# Editing a nanobody against an Enterococcus DUF4428 protein

A binder for this site on the DUF4428 domain-containing protein from Enterococcus faces a mixed surface, where aromatic and aliphatic side chains lie among histidines, cysteines and charged groups. It must cover the nonpolar parts without leaving polar groups buried and unpaired. All structures and changes in binding described here come from computation, not from experiment.

Target sequence: MKSMCELCDLNPGKIITFDNHSICKHCAEHLELKPKEIKDRTMESIIKRQEEIIKKDQAMQAKGNLCYLCEEETGKYFTSDFYRVGKSCLKKLKVSTWSVDKKSFADLQQIQELINKQSEIAKANEKNAEVYGNLCALCQDNKGKYLTSDNYQICKKCAGQLGVQGQGYTQTWTLKDLRNVQEDNRLFNPTTTIAGSIEFDEPEKKFRLVGSSKILPVSIIADYKILEKKIPISQKKTYLMIALVVSIF

Starting nanobody (VHH): QVQLQESGGGLVQAGGSLRLSCAASGTTFRINPMGWYRQAPGKERELVAGILVIGITRYADSVKGRFTISRDNAKNTVYLQMNSLKPEDTAVYYCAVYAFSGDNYDIRERYWGQGTQVTVSS

Co-folded model of the target and the binder:
Amino acid sequence: MKSMCELCDLNPGKIITFDNHSICKHCAEHLELKPKEIKDRTMESIIKRQEEIIKKDQAMQAKGNLCYLCEEETGKYFTSDFYRVGKSCLKKLKVSTWSVDKKSFADLQQIQELINKQSEIAKANEKNAEVYGNLCALCQDNKGKYLTSDNYQICKKCAGQLGVQGQGYTQTWTLKDLRNVQEDNRLFNPTTTIAGSIEFDEPEKKFRLVGSSKILPVSIIADYKILEKKIPISQKKTYLMIALVVSIF
Amino acid sequence: QVQLQESGGGLVQAGGSLRLSCAASGTTFRINPMGWYRQAPGKERELVAGILVIGITRYADSVKGRFTISRDNAKNTVYLQMNSLKPEDTAVYYCAVYAFSGDNYDIRERYWGQGTQVTVSS
């Protein structure tokens, strides 16, 4: 049975504490606690957390109404839930002063986390460029054309050989994953070819389509429905043909 | 739909007091957080005072010490007591609330009142 939040008495309490008290999502956000943290706490611990947050807020007001993001500059602007934020922090987040009152404080924290991740990716890209320059990270012979999910450059030739030609396809793989596929292709030793279209490595119980870099265990043929979403629509007829042929053998 | 009814505005001499009220209705869920904003001609709308469910109140620097925000949860009403009024406080005052909806109360919508004029003469 859903009951009202025991902190605010204003919203349904959908998060249940360790000792079976109800807390709403919005009180959890203002306490700076995730739902998992609420579930591991007693109500007494939550009340103590509320007291801590109130004391923090009073201290920040006494220090000149500081921005809650940096705790250094004055917060002249307010989020939709009335947290103070400073103009410099809004500029760093690329949030206009006109739109900040439409965003909660949690929304701003999420934007900050994304920017921090992008900065870490940018640093990794600079480090990768020192190692490979503009060359493909796989072959180191050709100019890079596509970026992996971890921002290594892959040339058109290597992307084609690995079946990931196109930025959208290459971007779904890390460099490590592509190296693993490349190594699997090097180790694949076909012993049987059926209809000129399907190569089997019988000792390893794996197969691939001729011209494809994707090596698959023969066991997936029985589970074709599970893998259907990983196979491009243009190739589903070919994989259905493979399933039929292998079921005969 | 959430409907907000503001009252209590008007004309007052500098140094006087007014009390604004904002009653929320037309909803099956309670309203939170609640606040007062104001907009003078040619200026951006600004927060005057806000109140959070965990007992925190916040004020614009220009009104701190003169204005007090409070709420009556049973009536779903928020109040703004305005003391020591100055001509600079002249503006249209808007009540604003967040309403939370959806099966998990995770859809957030901001609702505004129609506004009430406060005019402080010198």

Residues are numbered sequentially along each chain, not by an antibody scheme, and belong to the binder unless marked as the target's. Each design is compared with the running best, initially the starting nanobody.

## 1. Asn32Asp + Arg58Val

Asn32Asp + Arg58Val is predicted to impair binding severely, and no reliable pose emerges. In the starting design, Asn32 in CDR1 rests on target Leu10, while Arg58 in CDR2 forms a salt bridge with target Asp57 and hydrogen-bonds to target Tyr68. Valine can make neither bond, a plausible cost, although the new charge at 32 may also matter.

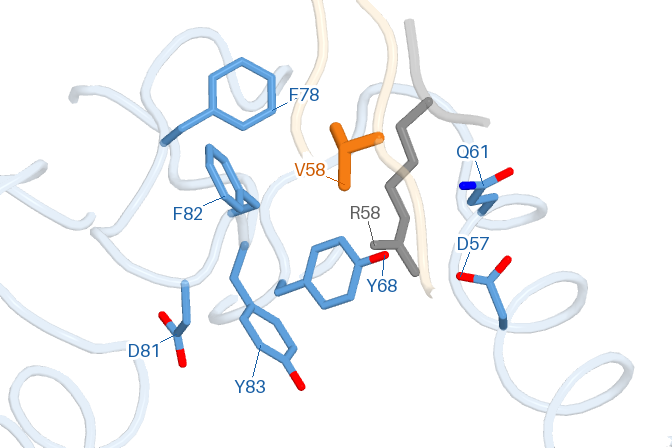
Arg58Val near target Asp57, Tyr68, Phe82 and Tyr83, with the old side chain gray, the new one orange and target residues blue. The close-ups each come from a single predicted structure, whose polar contacts are dashed; the text goes by what most predictions agree on, which may be fewer bonds.

## 2. Leu52Ala + Phe100Asn

The modelled interaction gets much weaker with Leu52Ala + Phe100Asn, leaving the binder's placement uncertain. Leu52 in CDR2 lies against target His30, Asp81 and Phe82, and Phe100 in CDR3 against target His26. Both edits remove nonpolar surface, which probably leaves these residues poorly covered.

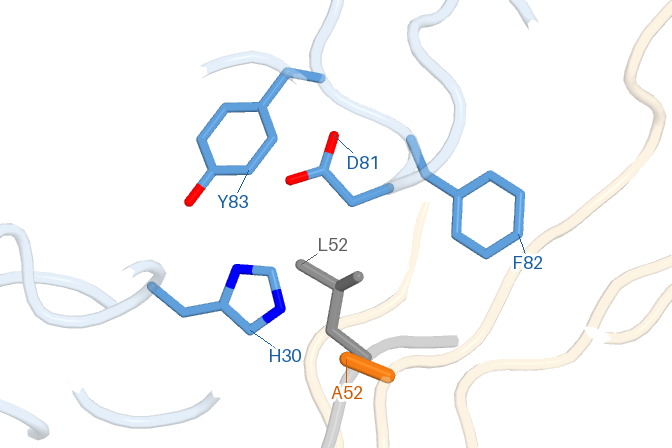
Leu52Ala, laid onto the earlier pose, with target His30, Asp81, Phe82 and Tyr83.

## 3. Val53Leu + Arg110Ser

Val53Leu + Arg110Ser is predicted to be highly damaging and yields no dependable pose. Val53 in CDR2 contacts target Cys8 and Leu10, and Arg110 in CDR3 hydrogen-bonds to the backbone of target Ser80 and Asp101. Serine is probably too short for those bonds, and leucine branches differently from valine; either could be responsible.

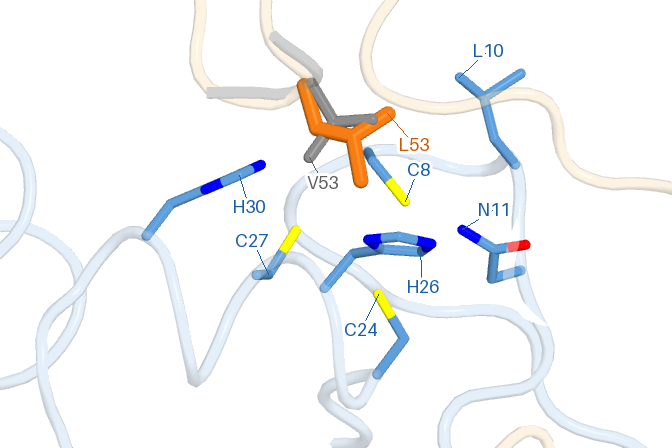
Val53Leu with target Cys8, Leu10, His26, Cys27 and His30.

## 4. Asn32Ser + Tyr98Trp

With Asn32Ser + Tyr98Trp, the modelled interaction gets weaker, and the pose is again unresolved. Serine shortens the side chain beside target Leu10. Tyr98 in CDR3 touches and hydrogen-bonds to target Ser80, and the larger tryptophan ring may not fit that space.

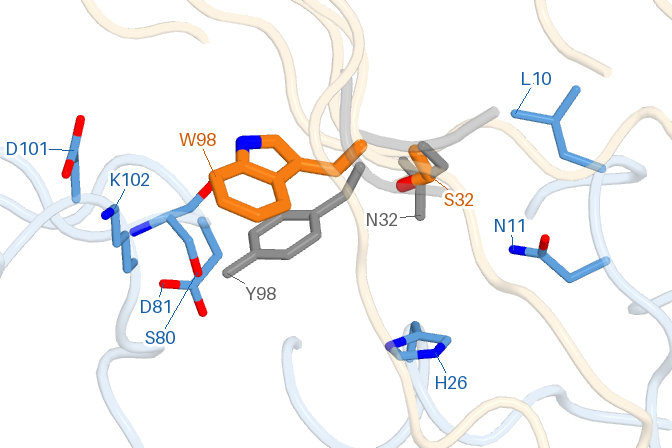
Tyr98Trp and Asn32Ser with target Leu10, Asn11, His26, Ser80 and Asp81.

## 5. Ile54Thr + Asp106Arg

A large loss of binding is predicted for Ile54Thr + Asp106Arg, with no trustworthy structure. Ile54 in CDR2 leans on target His30 and bonds through its backbone to target Gln50; threonine offers less nonpolar surface there. Asp106 in CDR3 only grazes target Lys25, but arginine would put a positive charge near that lysine.

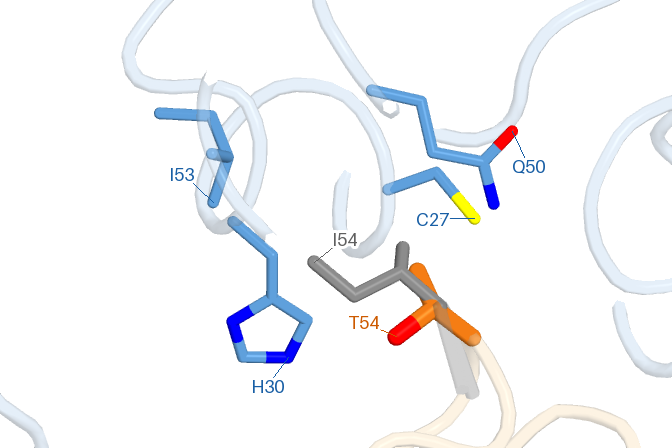
Ile54Thr, laid onto the earlier pose, with target Cys27, His30, Gln50 and Ile53.

## 6. Ile31Thr + Arg58Tyr

Ile31Thr + Arg58Tyr makes the modelled interaction far weaker and leaves the pose in doubt. Ile31 in CDR1 has only marginal contact with target Leu10, so suspicion falls on position 58. Tyrosine could lie against the target's aromatic rings but, like valine, lacks the charge to pair with target Asp57.

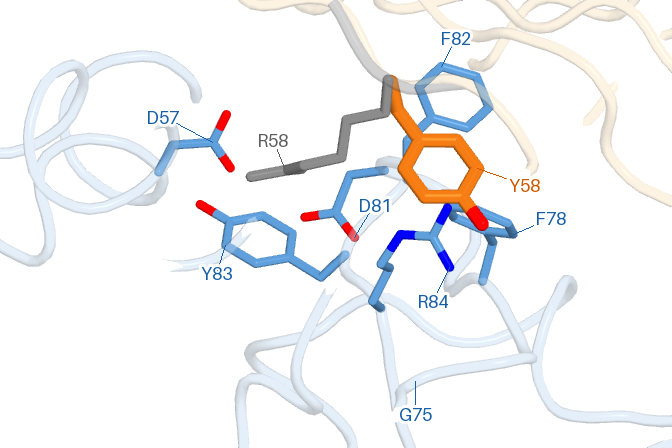
Arg58Tyr, laid onto the earlier pose, with target Asp57, Phe78, Phe82 and Tyr83.

## 7. Pro33Asp + Val53Ile

Pro33Asp + Val53Ile is predicted to improve binding greatly and becomes the running best. Pro33 in CDR1 rests on target Asp81 and Phe82, whereas Asp33 hydrogen-bonds to target His30, despite sitting near the like charge of target Asp81. Ile53 keeps valine's contacts and extends to target His26 and Cys27, and Asn32 gains a hydrogen bond to target Asn11.

Unlike leucine, isoleucine adds a carbon while preserving valine's branch next to the backbone, which may suit this patch. The contributions of the two edits cannot be separated.

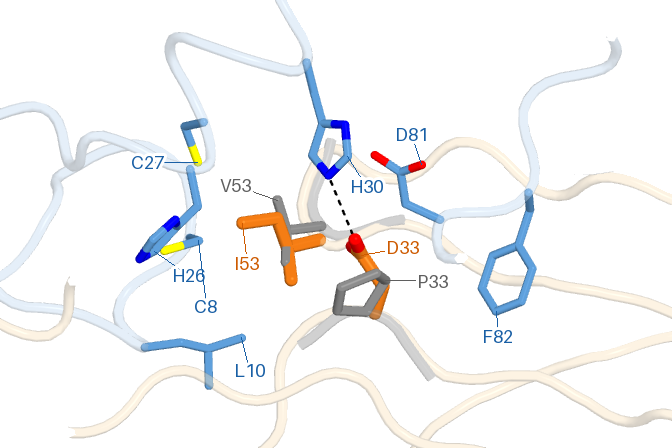
Val53Ile and Pro33Asp with target Cys8, Leu10, His26, Cys27, His30, Asp81 and Phe82.

## 8. Tyr105Met

The modelled interaction gets stronger with Tyr105Met, which is carried forward. In the running best, this CDR3 tyrosine rests on target Pro12; methionine instead lies along target Asn11, Cys24, Lys25 and His26. A flexible chain presumably follows this surface better than a rigid ring. Arg30 in CDR1 also gains contacts with target Asn11 and Pro12, while Tyr59 and Asp61 lose their bonds to target Arg84.

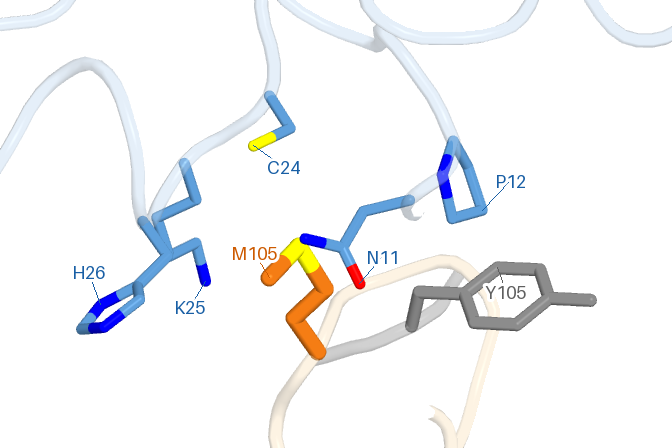
Tyr105Met with target Asn11, Pro12, Cys24, Lys25 and His26.

## 9. Asp33Asn + Met105Tyr

Asp33Asn + Met105Tyr is predicted to impair binding sharply. Asp33 now hydrogen-bonds to both target His26 and His30. Asparagine keeps the latter bond and adds one to the backbone of target Ser80, but loses the former. The restored tyrosine merely brushes target Lys25 and His26, and Arg30 and Asn32 lose their bonds to target Asn11.

Undoing Tyr105Met probably explains part of the loss. Removing the like charge beside target Asp81 is evidently not enough to compensate.

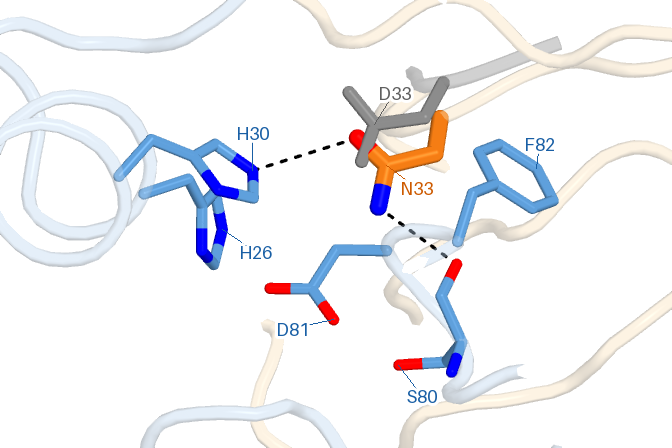
Asp33Asn with target His26, His30, Ser80, Asp81 and Phe82.

## 10. Leu52Tyr + Gly55Ala

For Leu52Tyr + Gly55Ala, the modelled interaction gets much weaker. Tyrosine retains leucine's contacts with target His30, Asp81 and Tyr83, reaches target Phe82 and bonds to the backbone of target Asp81. Position 55 in CDR2 has no stable contact before or after. These contacts do not explain the result, though Ile53 leaves target His30, hinting that the larger ring or the loss of glycine distorts the loop.

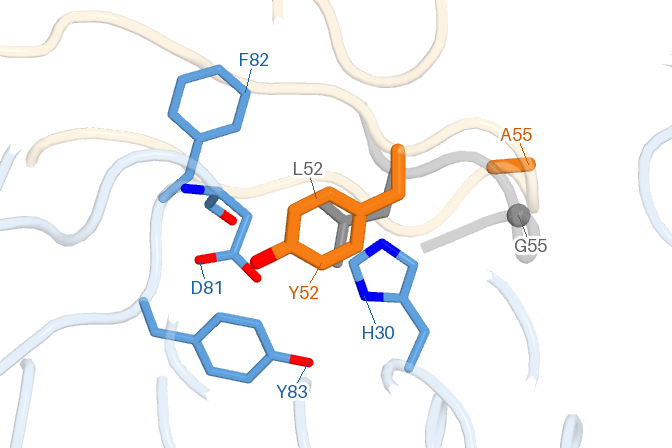
Leu52Tyr and Gly55Ala with target His30, Asp81, Phe82 and Tyr83.

## 11. Gly50Ser + Tyr98Phe

Gly50Ser + Tyr98Phe is predicted to be advantageous, and both edits join the running best. Ser50 in CDR2 touches target Phe82, with which glycine has no stable contact. Phe98 meets the same target residues as tyrosine: His26, Ser80, Asp81 and Ser104. By this stage the tyrosine shows no hydrogen bond to the target, so removing its hydroxyl may spare an unpaired polar group. Either edit could supply the gain.

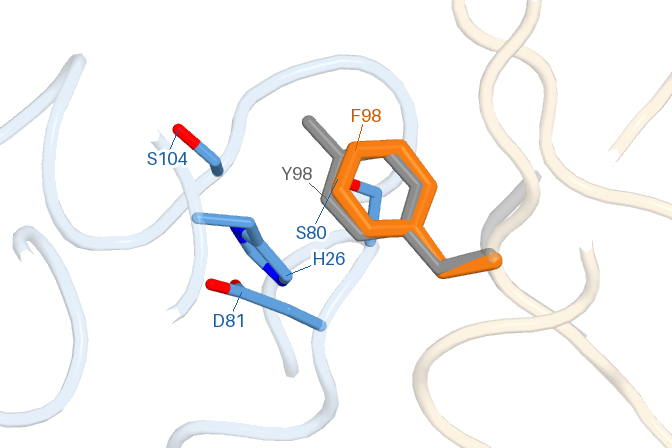
Tyr98Phe with target His26, Ser80, Asp81 and Ser104.

## 12. Arg108Asn

Arg108Asn is predicted to be tolerated, with essentially no change, and is not adopted. Arg108 in CDR3 hydrogen-bonds to target Ser104 and forms a salt bridge with target Asp107, while asparagine makes no lasting contact. Those bonds apparently add little, perhaps because water competes for them.

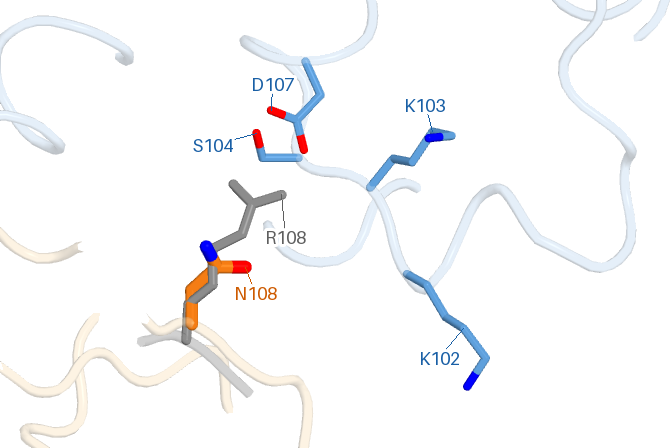
Arg108Asn with target Lys102, Lys103, Ser104 and Asp107.

## 13. Ala96Ile + Asp103Lys

Weaker binding is predicted for Ala96Ile + Asp103Lys. At the base of CDR3, isoleucine touches target Phe82 as alanine does, but framework Tyr37 loses that ring and Phe98 loses target His26, suggesting crowding. Further along the loop, lysine gives up Asp103's salt bridge with target Lys2 and finds no new partner. Both changes may contribute.

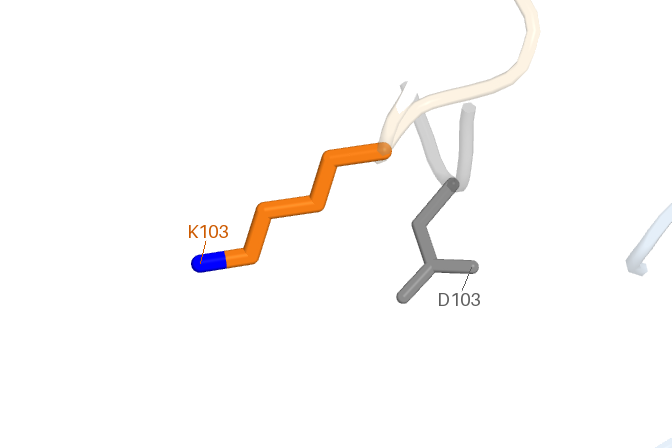
Asp103Lys, with the old binder laid onto the new pose and no target residue close enough to draw.

## 14. Ile53His + Arg58Ser

Ile53His + Arg58Ser is predicted to be very damaging. The more polar histidine keeps most of isoleucine's contacts but loses target Leu10. Serine only skims target Gln61 and Arg84, forfeiting arginine's bonds to target Asp57 and Tyr68. Every replacement of Arg58 points the same way, although each comes with a second edit.

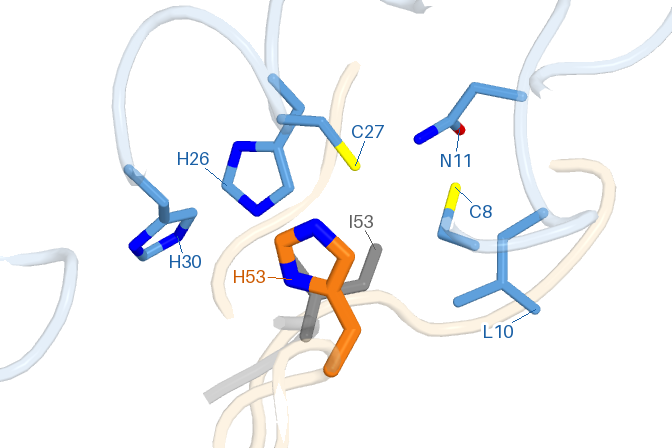
Ile53His with target Cys8, Leu10, His26, Cys27 and His30.

## 15. Asn32Ser

Asn32Ser alone makes the modelled interaction weaker. Asparagine hydrogen-bonds to target Asn11 and rests on target His26; serine bonds to the histidine instead. Arg30 and Met105 also lose target Asn11, so the neutral amide seems to organize several contacts around that residue. This edit may likewise account for some of the loss in design 4.

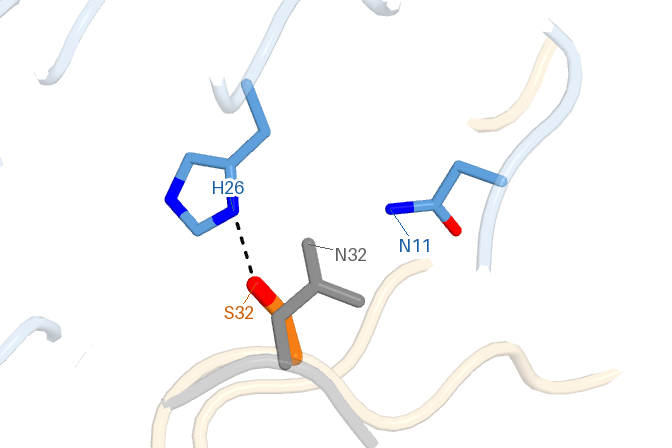
Asn32Ser with target Asn11 and His26.

## 16. Gly35Tyr

Predicted binding falls steeply with Gly35Tyr. Gly35 in CDR1 scarcely meets target Phe82, whereas tyrosine lies against it and hydrogen-bonds to the backbone of target Asp81. However, Asp33 and framework Leu47 both lose target Phe82. The glycine probably leaves room for that ring, which tyrosine displaces from its established partners.

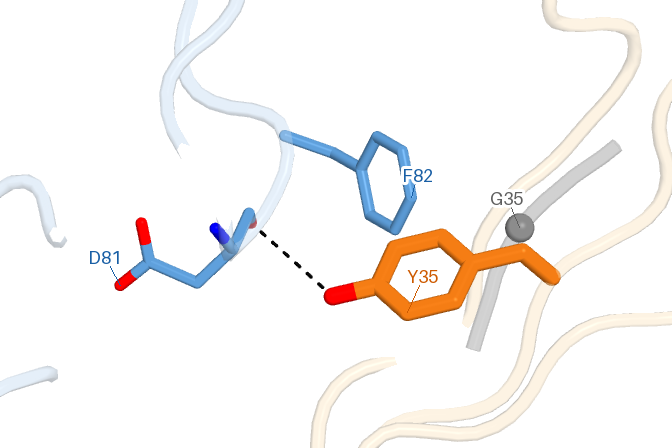
Gly35Tyr with target Asp81 and Phe82.

## 17. Arg30Tyr + Asp33His

Arg30Tyr + Asp33His is predicted to impair binding heavily, and no credible pose is found. Arg30 hydrogen-bonds to target Asn11 and the backbone of target Leu10, while Asp33 bridges target His26 and His30. Aromatic rings are unlikely to reproduce either arrangement, though the loss cannot be assigned to one edit.

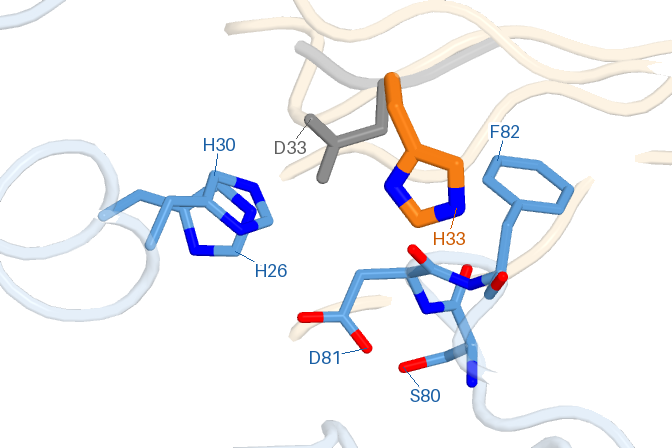
Asp33His, laid onto the earlier pose, with target His26, His30, Ser80, Asp81 and Phe82.

## The resulting nanobody

Design 11 is the overall best, carrying Pro33Asp + Gly50Ser + Val53Ile + Tyr98Phe + Tyr105Met. It is predicted to bind far more strongly than the starting nanobody, and its interface is modelled with confidence.

Final sequence: QVQLQESGGGLVQAGGSLRLSCAASGTTFRINDMGWYRQAPGKERELVASILIIGITRYADSVKGRFTISRDNAKNTVYLQMNSLKPEDTAVYYCAVFAFSGDNMDIRERYWGQGTQVTVSS

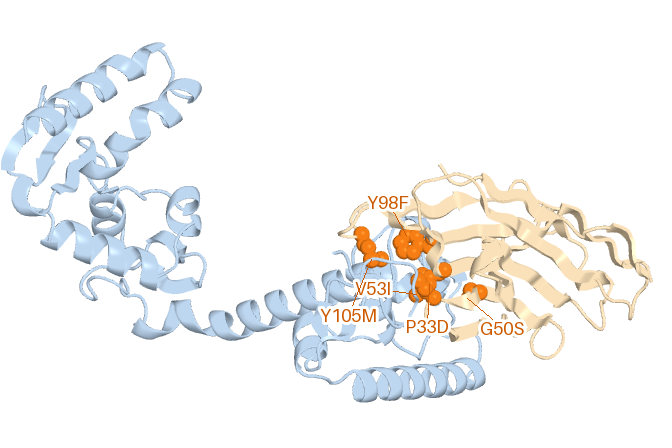
The final complex, with the target pale blue, the binder pale orange and side chains that differ from the start as orange spheres.

## What this target wants from a binder

Around target Leu10, Asn11, His26 and His30, the predictions favor close nonpolar packing alongside well-placed hydrogen bonds. Ile53, Ile54, Leu52, Phe100 and the flexible Met105 supply the packing, while Arg30, Asn32 and Asp33 supply the bonds. The preferences for methionine at 105 and asparagine at 32 rest on single edits; the others are inferred from paired edits.

Target Phe82 appears to need room, with small residues at 35, 50 and 96 and a lining of Tyr37, Leu47 and Arg110. Nearby, the predictions favor Phe98 against target Ser80 and Asp81, and a long, positively charged side chain at 58 to reach target Asp57 and Tyr68. Arg108 appears dispensable.

The predictions argue against added bulk around target Phe82, shorter or more polar side chains at the packing positions, and charge reversal near target Lys2 or Lys25. Extra contacts alone are a poor guide, since tyrosines at 35 and 52 each add a hydrogen bond in designs predicted to bind far more weakly.